Nanobody substitutions against ribonuclease VapC

The target is a bacterial ribonuclease, VapC: MPKTLLDTDILSEYLKGHDRNVIRRAADYARRHGVFTFTSVTVHEIAYGLELKDAPAQLQKALLWLNQNEEITPTAADYLQAATIKATARKQGSIVELPDCLIAAVAIRLGLPLATGNTEDFQAIQRTAVALHIENWRNP

The starting nanobody, with residues numbered sequentially along the chain, is: EVQLVESGGGLVQAGGSLRLSCVASGINIGLDNMAWYRQPPGNERDWVATINEFGTDYADSVKGRFTVSRDNAKNTLYLQMNSLEPEDTATYYCWDGWRDIWGQGTLVTVSS

A model of the two together, with the target as the first chain:
């Protein structure tokens, strides 16, 4: 399996540990690549969710583990491409939010497939940017 | 050579409690993603609870009644089941998610 960018849904599920399909694919991926690859957007969303739960011990463990992996910081160019994606999707009748557009822009720039369980929003983005490949790790 | 063996199942009246054990041999379960699943008669296997290095999580139907834990010195995963209901009747399976191995199951029957 190729190097893959993980979205927040997949990484959050890995931390929770109950979706057999996600866990099995993640274990296979980690054996081949050694580390996960995700954006700073995903780190932000995981940290926000754990802050909202008032779970400081879980947050500390999650942040230490995340720091052992490959975090990609979006560039200014990624923000501009995300603006184009978001505007194009809106003109096509779809509302997609900045976090997903940024994650997609990073995946396109790096030439990486995107692993997600939230295919609806990324399919709307895919219709605006033909270079995005998505994989649903919640599928068997 | 690698085995997960569940025990502690049985017949219990509604409102009662049981503690299931899953003993691992041939591996060290340590911080593995470990889970309990259950298969009600004539149904598919459903997720119940997970424990890993980040914490625990529970299916909504058992939250507040069931507690997953582990004892690394005994290489054992536990499921404490309180306030049991007839709907909890199932064969309970232990799962090591990182290795994708299952135990043989232990039957829990909750009578009304």
């Amino acid at each position: 399996m190729p190097k893959t960018l993980l979205d927040t849904d997949i990484l959050s599920e890995y931390l929770k540990g109950h979706d057999r399909n996600v866990i099995r694919r993640a274990a296979d991926y980690a054996r081949r690549h050694g580390v996960f690859t995700f954006t700073s957007v995903t780190v932000h969303e995981i940290a926000y969710g754990l802050e909202l739960k008032d779970a400081p011990a879980q947050l500390q463990k999650a942040l230490l583990w995340l720091n052992q992996n490959e975090e990609i910081t979006p560039t200014a160019a990624d923000y501009l491409q995300a603006a184009t994606i978001k505007a194009t999707a809106r003109k096509q009748g779809s509302i997609v939010e900045l976090p997903d557009c940024l994650i997609a822009a990073v995946a396109i720039r790096l030439g990486l497939p995107l692993a997600t369980g939230n295919t609806e929003d990324f399919q709307a983005i895919q219709r605006t940017a033909v270079a995005l490949h998505i994989e649903n790790w919640r599928n068997p | 050579e690698v085995q997960l063996v569940e025990s502690g199942g049985g017949l219990v009246q509604a409102g009662g409690s049981l503690r299931l054990s899953c003993v691992a041999s041939g591996i060290n379960i340590g911080l593995d993603n470990m889970a309990w699943y259950r298969q009600p008669p004539g149904n598919e296997r459903d997720w119940v609870a997970t424990i890993n290095e980040f914490g625990t999580d529970y299916a909504d139907s058992v939250k507040g009644r069931f507690t997953v834990s582990r004892d690394n010195a005994k290489n054992t995963l536990y499921l404490q089941m309180n306030s049991l209901e007839p709907e909890d009747t199932a064969t309970y399976y232990c799962w090591d998610g990182w290795r994708d191995i299952w135990g043989q199951g232990t039957l829990v029957t909750v009578s009304s």

All structures here are computed, and every effect on binding is judged from those models rather than measured.

Trial 1. What effect does N52I, in the binder's CDR2, have on binding?

Result: Very unfavourable; predicted binding suffers badly against the parent, the best design so far. N52 hydrogen-bonds to the backbone of target L15, which an isoleucine side chain cannot do. The variant has no reliably modelled position.

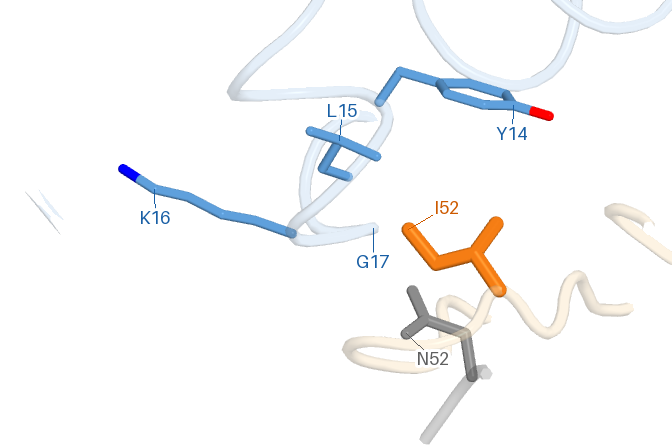
N52I near target Y14, L15, K16 and G17, with the old side chain gray, the new one orange and target residues blue. Dashes in these pictures mark polar contacts in a single prediction; the discussion ignores those that don't recur across predictions.

Trial 2. Is the D57Y version, altered in CDR2, a better binder than the parent?

Result: No, it is predicted to be far poorer. D57 only grazes target K16, and with tyrosine the binding arrangement becomes uncertain. The ring may be too bulky here.

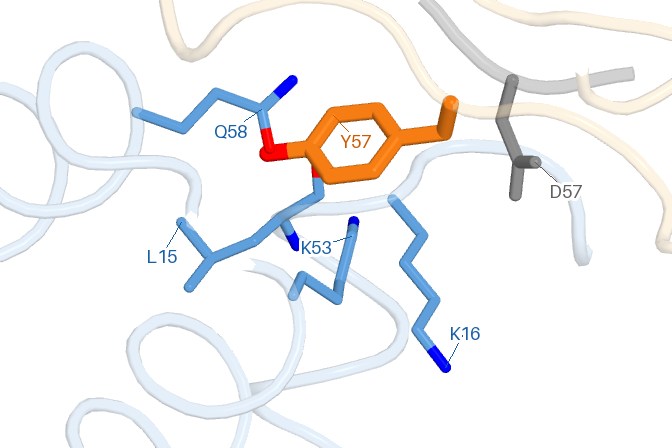
D57Y beside target L15, K16, K53 and Q58.

Trial 3. Can D57N be regarded as beneficial for engaging the target?

Result: Yes, it is predicted to be beneficial. Where aspartate grazed target K16, asparagine rests against it and hydrogen-bonds to its backbone. The similarly sized amide can donate a hydrogen bond, which probably explains the gain. D57N joins the parent.

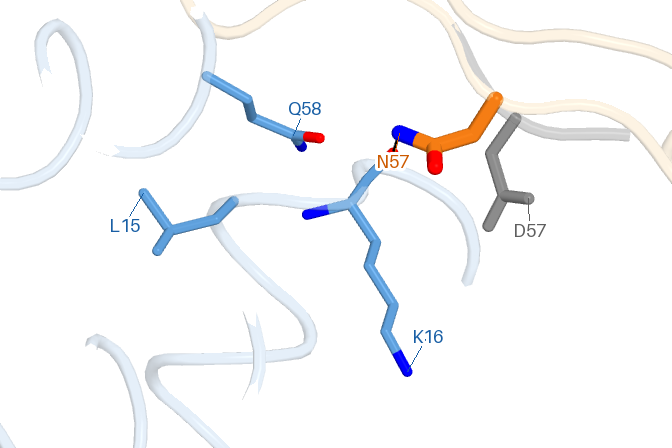
D57N beside target L15, K16 and Q58.

Trial 4. Does D100L, in CDR3, weaken binding?

Result: Yes, severely, according to the prediction. D100 forms a salt bridge with target R20. Leucine offers that arginine no polar partner, and the variant cannot be placed with confidence.

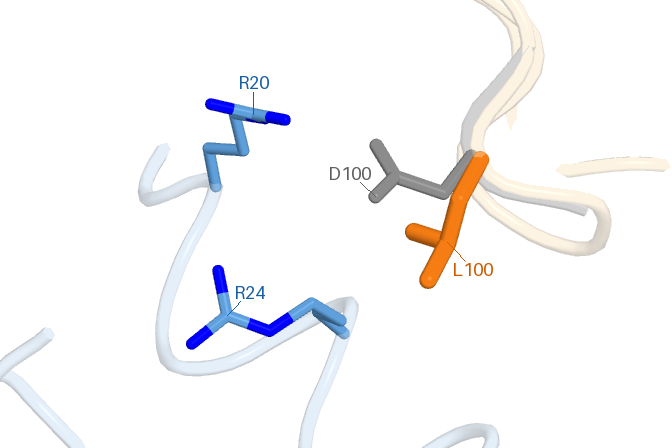
D100L near target R20 and R24.

Trial 5. How does N33Y, in CDR1, affect binding?

Result: Very unfavourably; modelled binding falls sharply. N33 lies against target G17 and hydrogen-bonds to its backbone. Tyrosine bonds to the backbone of target Y14 instead and contacts Y14, G17 and I23, but binder D100 loses its salt bridge. Accommodating the ring may shift the binder.

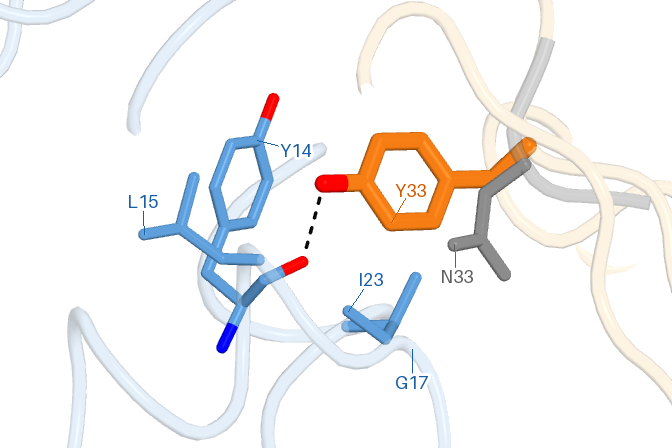
N33Y among target Y14, L15, G17 and I23.

Trial 6. Does the T50S version, altered in CDR2, bind better than the parent?

Result: No, they are predicted to be on par. Serine keeps threonine's contact and backbone hydrogen bond with target G17, suggesting that the methyl group is dispensable. Elsewhere, binder N33 loses G17, binder W98 trades target Y14 for R31, and binder D100 reaches target R24. The parent keeps T50.

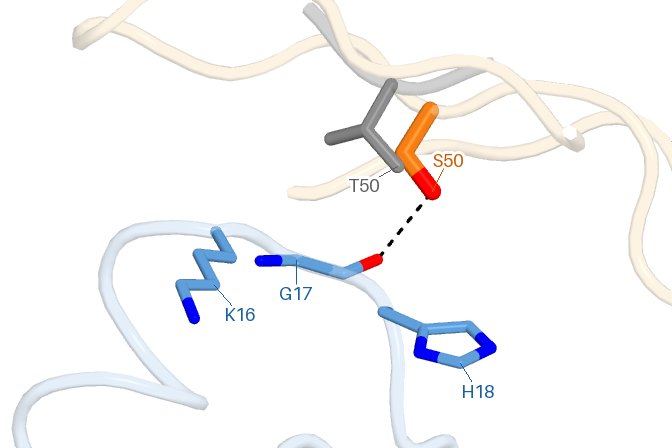
T50S beside target K16, G17 and H18.

Trial 7. Is G97V, in CDR3, beneficial for engagement?

Result: No, it is predicted to be highly detrimental. G97 just brushes target I23 and A27, and valine leaves no trustworthy model of the complex. Its branched side chain may crowd that helix or restrict a loop shape that glycine allows.

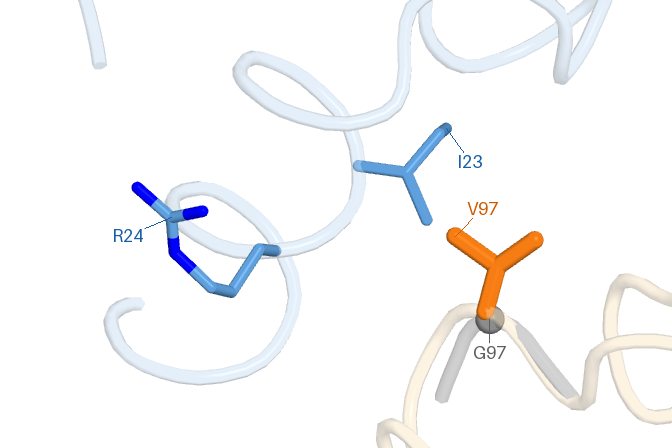
G97V near target I23 and R24.

Trial 8. Does F54L, in CDR2, weaken binding?

Result: Yes, predicted binding is weaker. F54 nestles against target Y14, L15, A62 and W65, whereas leucine contacts L15 and K61. Binder N33, W98 and D100 also shift as they do with T50S. Since that trial is neutral, the lost aromatic packing is the likelier cause.

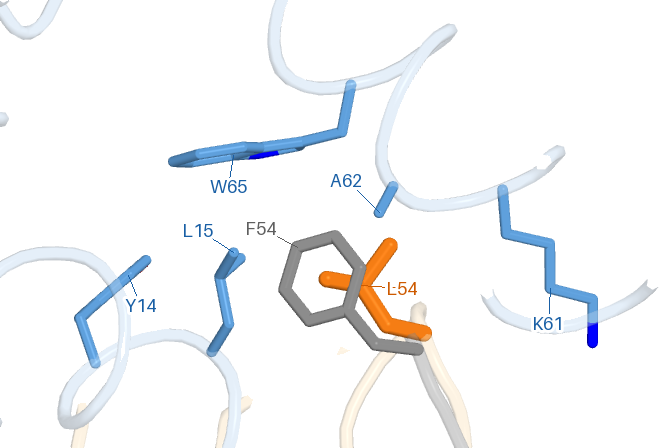
F54L among target Y14, L15, K61, A62 and W65.

Trial 9. What does D100N do to binding?

Result: It is neutral; predicted binding is about the same. The salt bridge to target R20 gives way to contact with R24. Binder Y37 gains contact with R20, while binder N33 and W98 lose target G17 and Y14 respectively. A small polar side chain apparently suffices without the charge. The parent keeps D100.

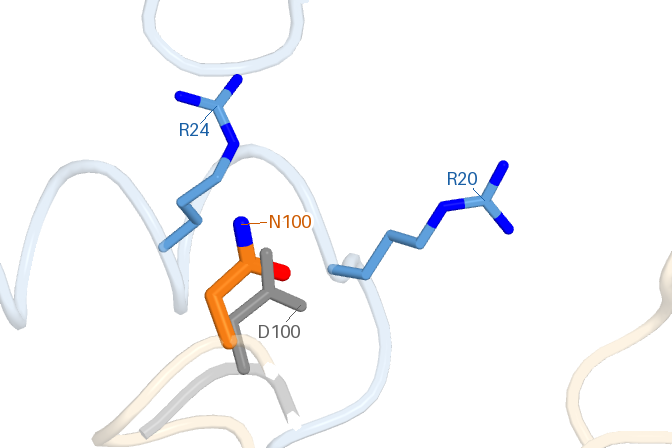
D100N near target R20 and R24.

Trial 10. Is the D100Y version a better binder than the parent?

Result: No, it is expected to be much poorer. Tyrosine also exchanges the bridge to target R20 for contact with R24; binder Y37 gains R20, and binder N33 stops packing against target G17. These changes resemble those of D100N, so contacts alone do not explain the drop. Bulk may be responsible.

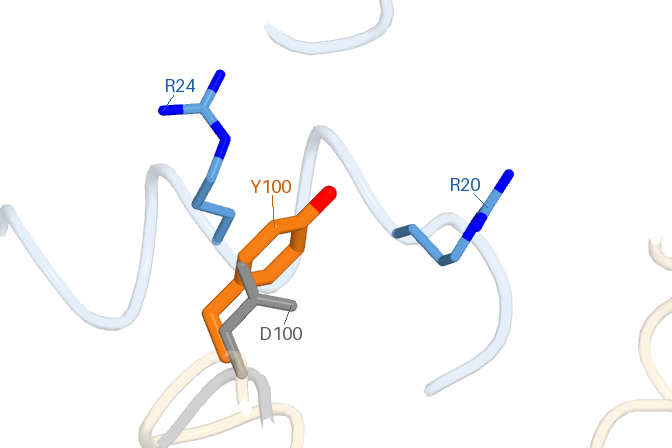
D100Y near target R20 and R24.

Trial 11. Can N52Y be considered helpful for engaging the target?

Result: No, it is computed to be strongly detrimental. The amide that bonds to the backbone of target L15 is gone, and no dependable binding arrangement emerges. Tyrosine has a hydroxyl, but probably holds it too far out to serve.

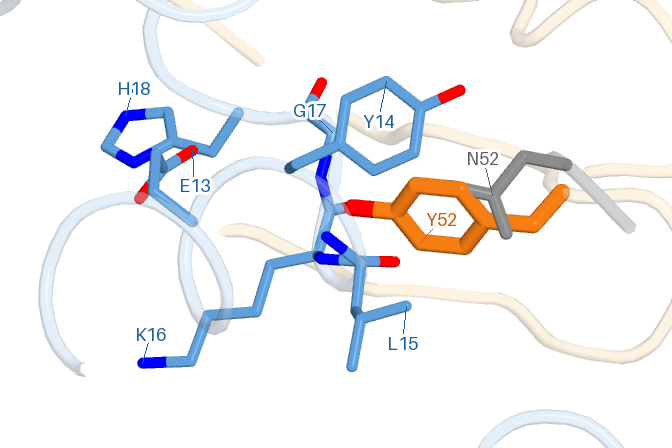
N52Y near target E13, Y14, L15, K16, G17 and H18.

Trial 12. Does D100I weaken binding?

Result: Yes, it greatly weakens predicted binding. Isoleucine cannot form the salt bridge to target R20, and the variant's placement is uncertain. As with leucine, a hydrophobic side chain seems ill suited to this arginine-rich surface.

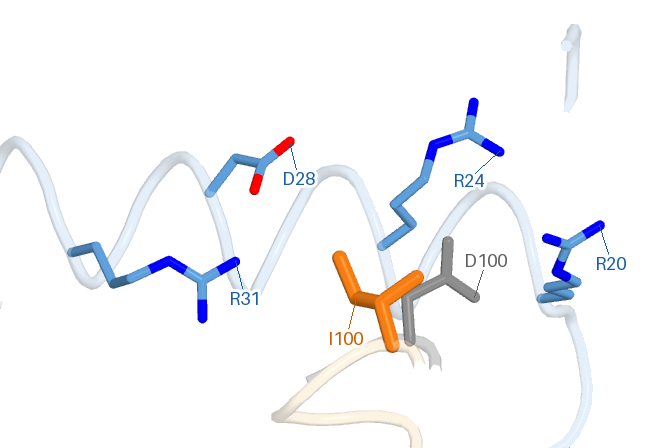
D100I near target R20, R24, D28 and R31.

Trial 13. What is the effect of E53Q, in CDR2?

Result: Favourable; predicted binding improves. Glutamate skims target K61 and W65, and glutamine skims these and Y14, while binder D100 gains contact with target R24. Such modest changes do not clearly explain the gain, though a neutral amide may suit the aromatic neighbours. E53Q joins D57N in the parent.

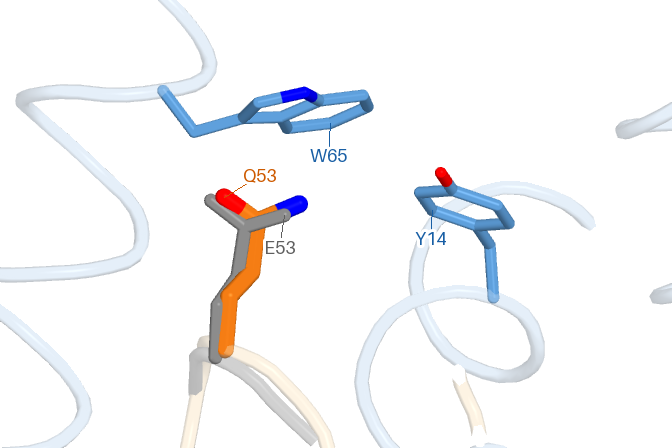
E53Q beside target Y14 and W65.

Trial 14. With E53Q in place, does G97V give a better binder than the parent?

Result: No, the prediction is again far poorer. Glycine lightly touches target I23 and A27, while the valine variant has no convincing position. The apparent need for space or flexibility persists.

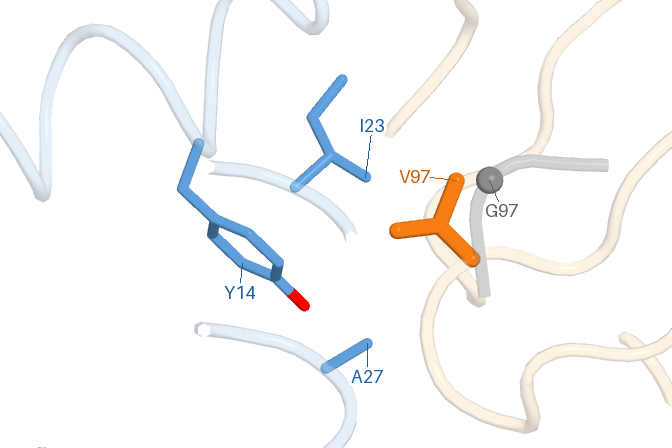
G97V near target Y14, I23 and A27.

Trial 15. Is N33Q beneficial for engagement?

Result: Yes, the models indicate a benefit. In this parent, N33 bonds to the backbone of target G17 and lies against I23. The longer glutamine keeps I23 and bonds to the backbone of target Y14 instead. Tyrosine reaches that backbone too, so the advantage may lie in doing so with a slim, flexible side chain that preserves binder D100's salt bridge. N33Q is kept.

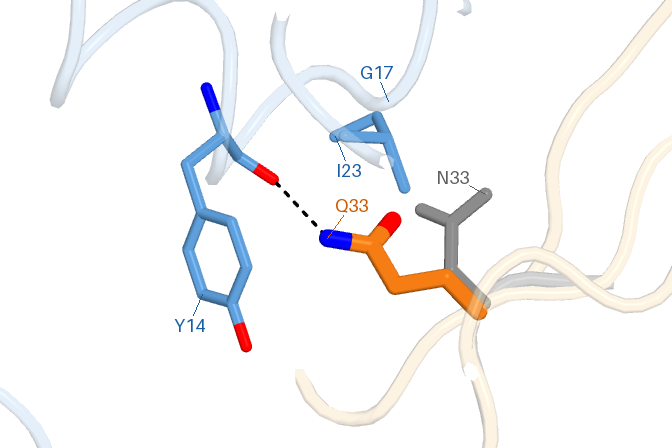
N33Q among target Y14, G17 and I23.

The best design combines N33Q, E53Q and D57N. It has a confidently modelled interface and is predicted to bind far better than the start: EVQLVESGGGLVQAGGSLRLSCVASGINIGLDQMAWYRQPPGNERDWVATINQFGTNYADSVKGRFTVSRDNAKNTLYLQMNSLEPEDTATYYCWDGWRDIWGQGTLVTVSS

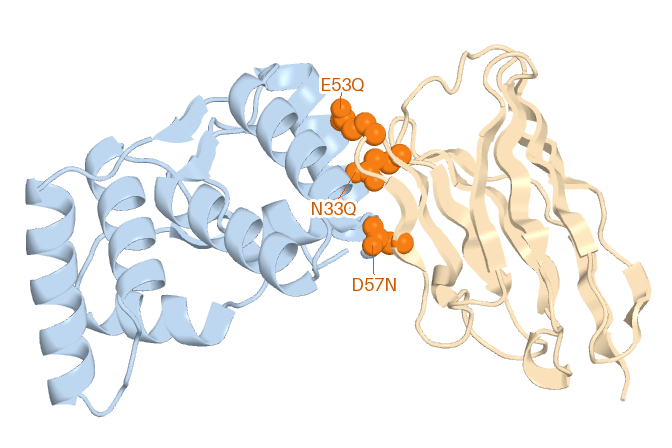
The final complex, with the target pale blue, the binder pale orange and the changed side chains as orange spheres.

The predictions favour hydrogen bonds to the target's backbone from Y14 to H18, where a helix runs into a loop. Binder Q33, N52 and N57 supply amides, and position 50 accepts threonine or serine. Position 54 prefers phenylalanine to leucine against target Y14, L15, A62 and W65, with glutamine preferred to glutamate at neighbouring 53. Beside target R20 and R24, position 100 suits aspartate or asparagine.

Binder Y37 and W47 engage target H18, and W95, W98 and W102 cover the helix from R20 to R31, though these positions are untested. The models disfavour tyrosine at binder 33, 52, 57 and 100, isoleucine at 52, leucine or isoleucine at 100, and valine in place of G97.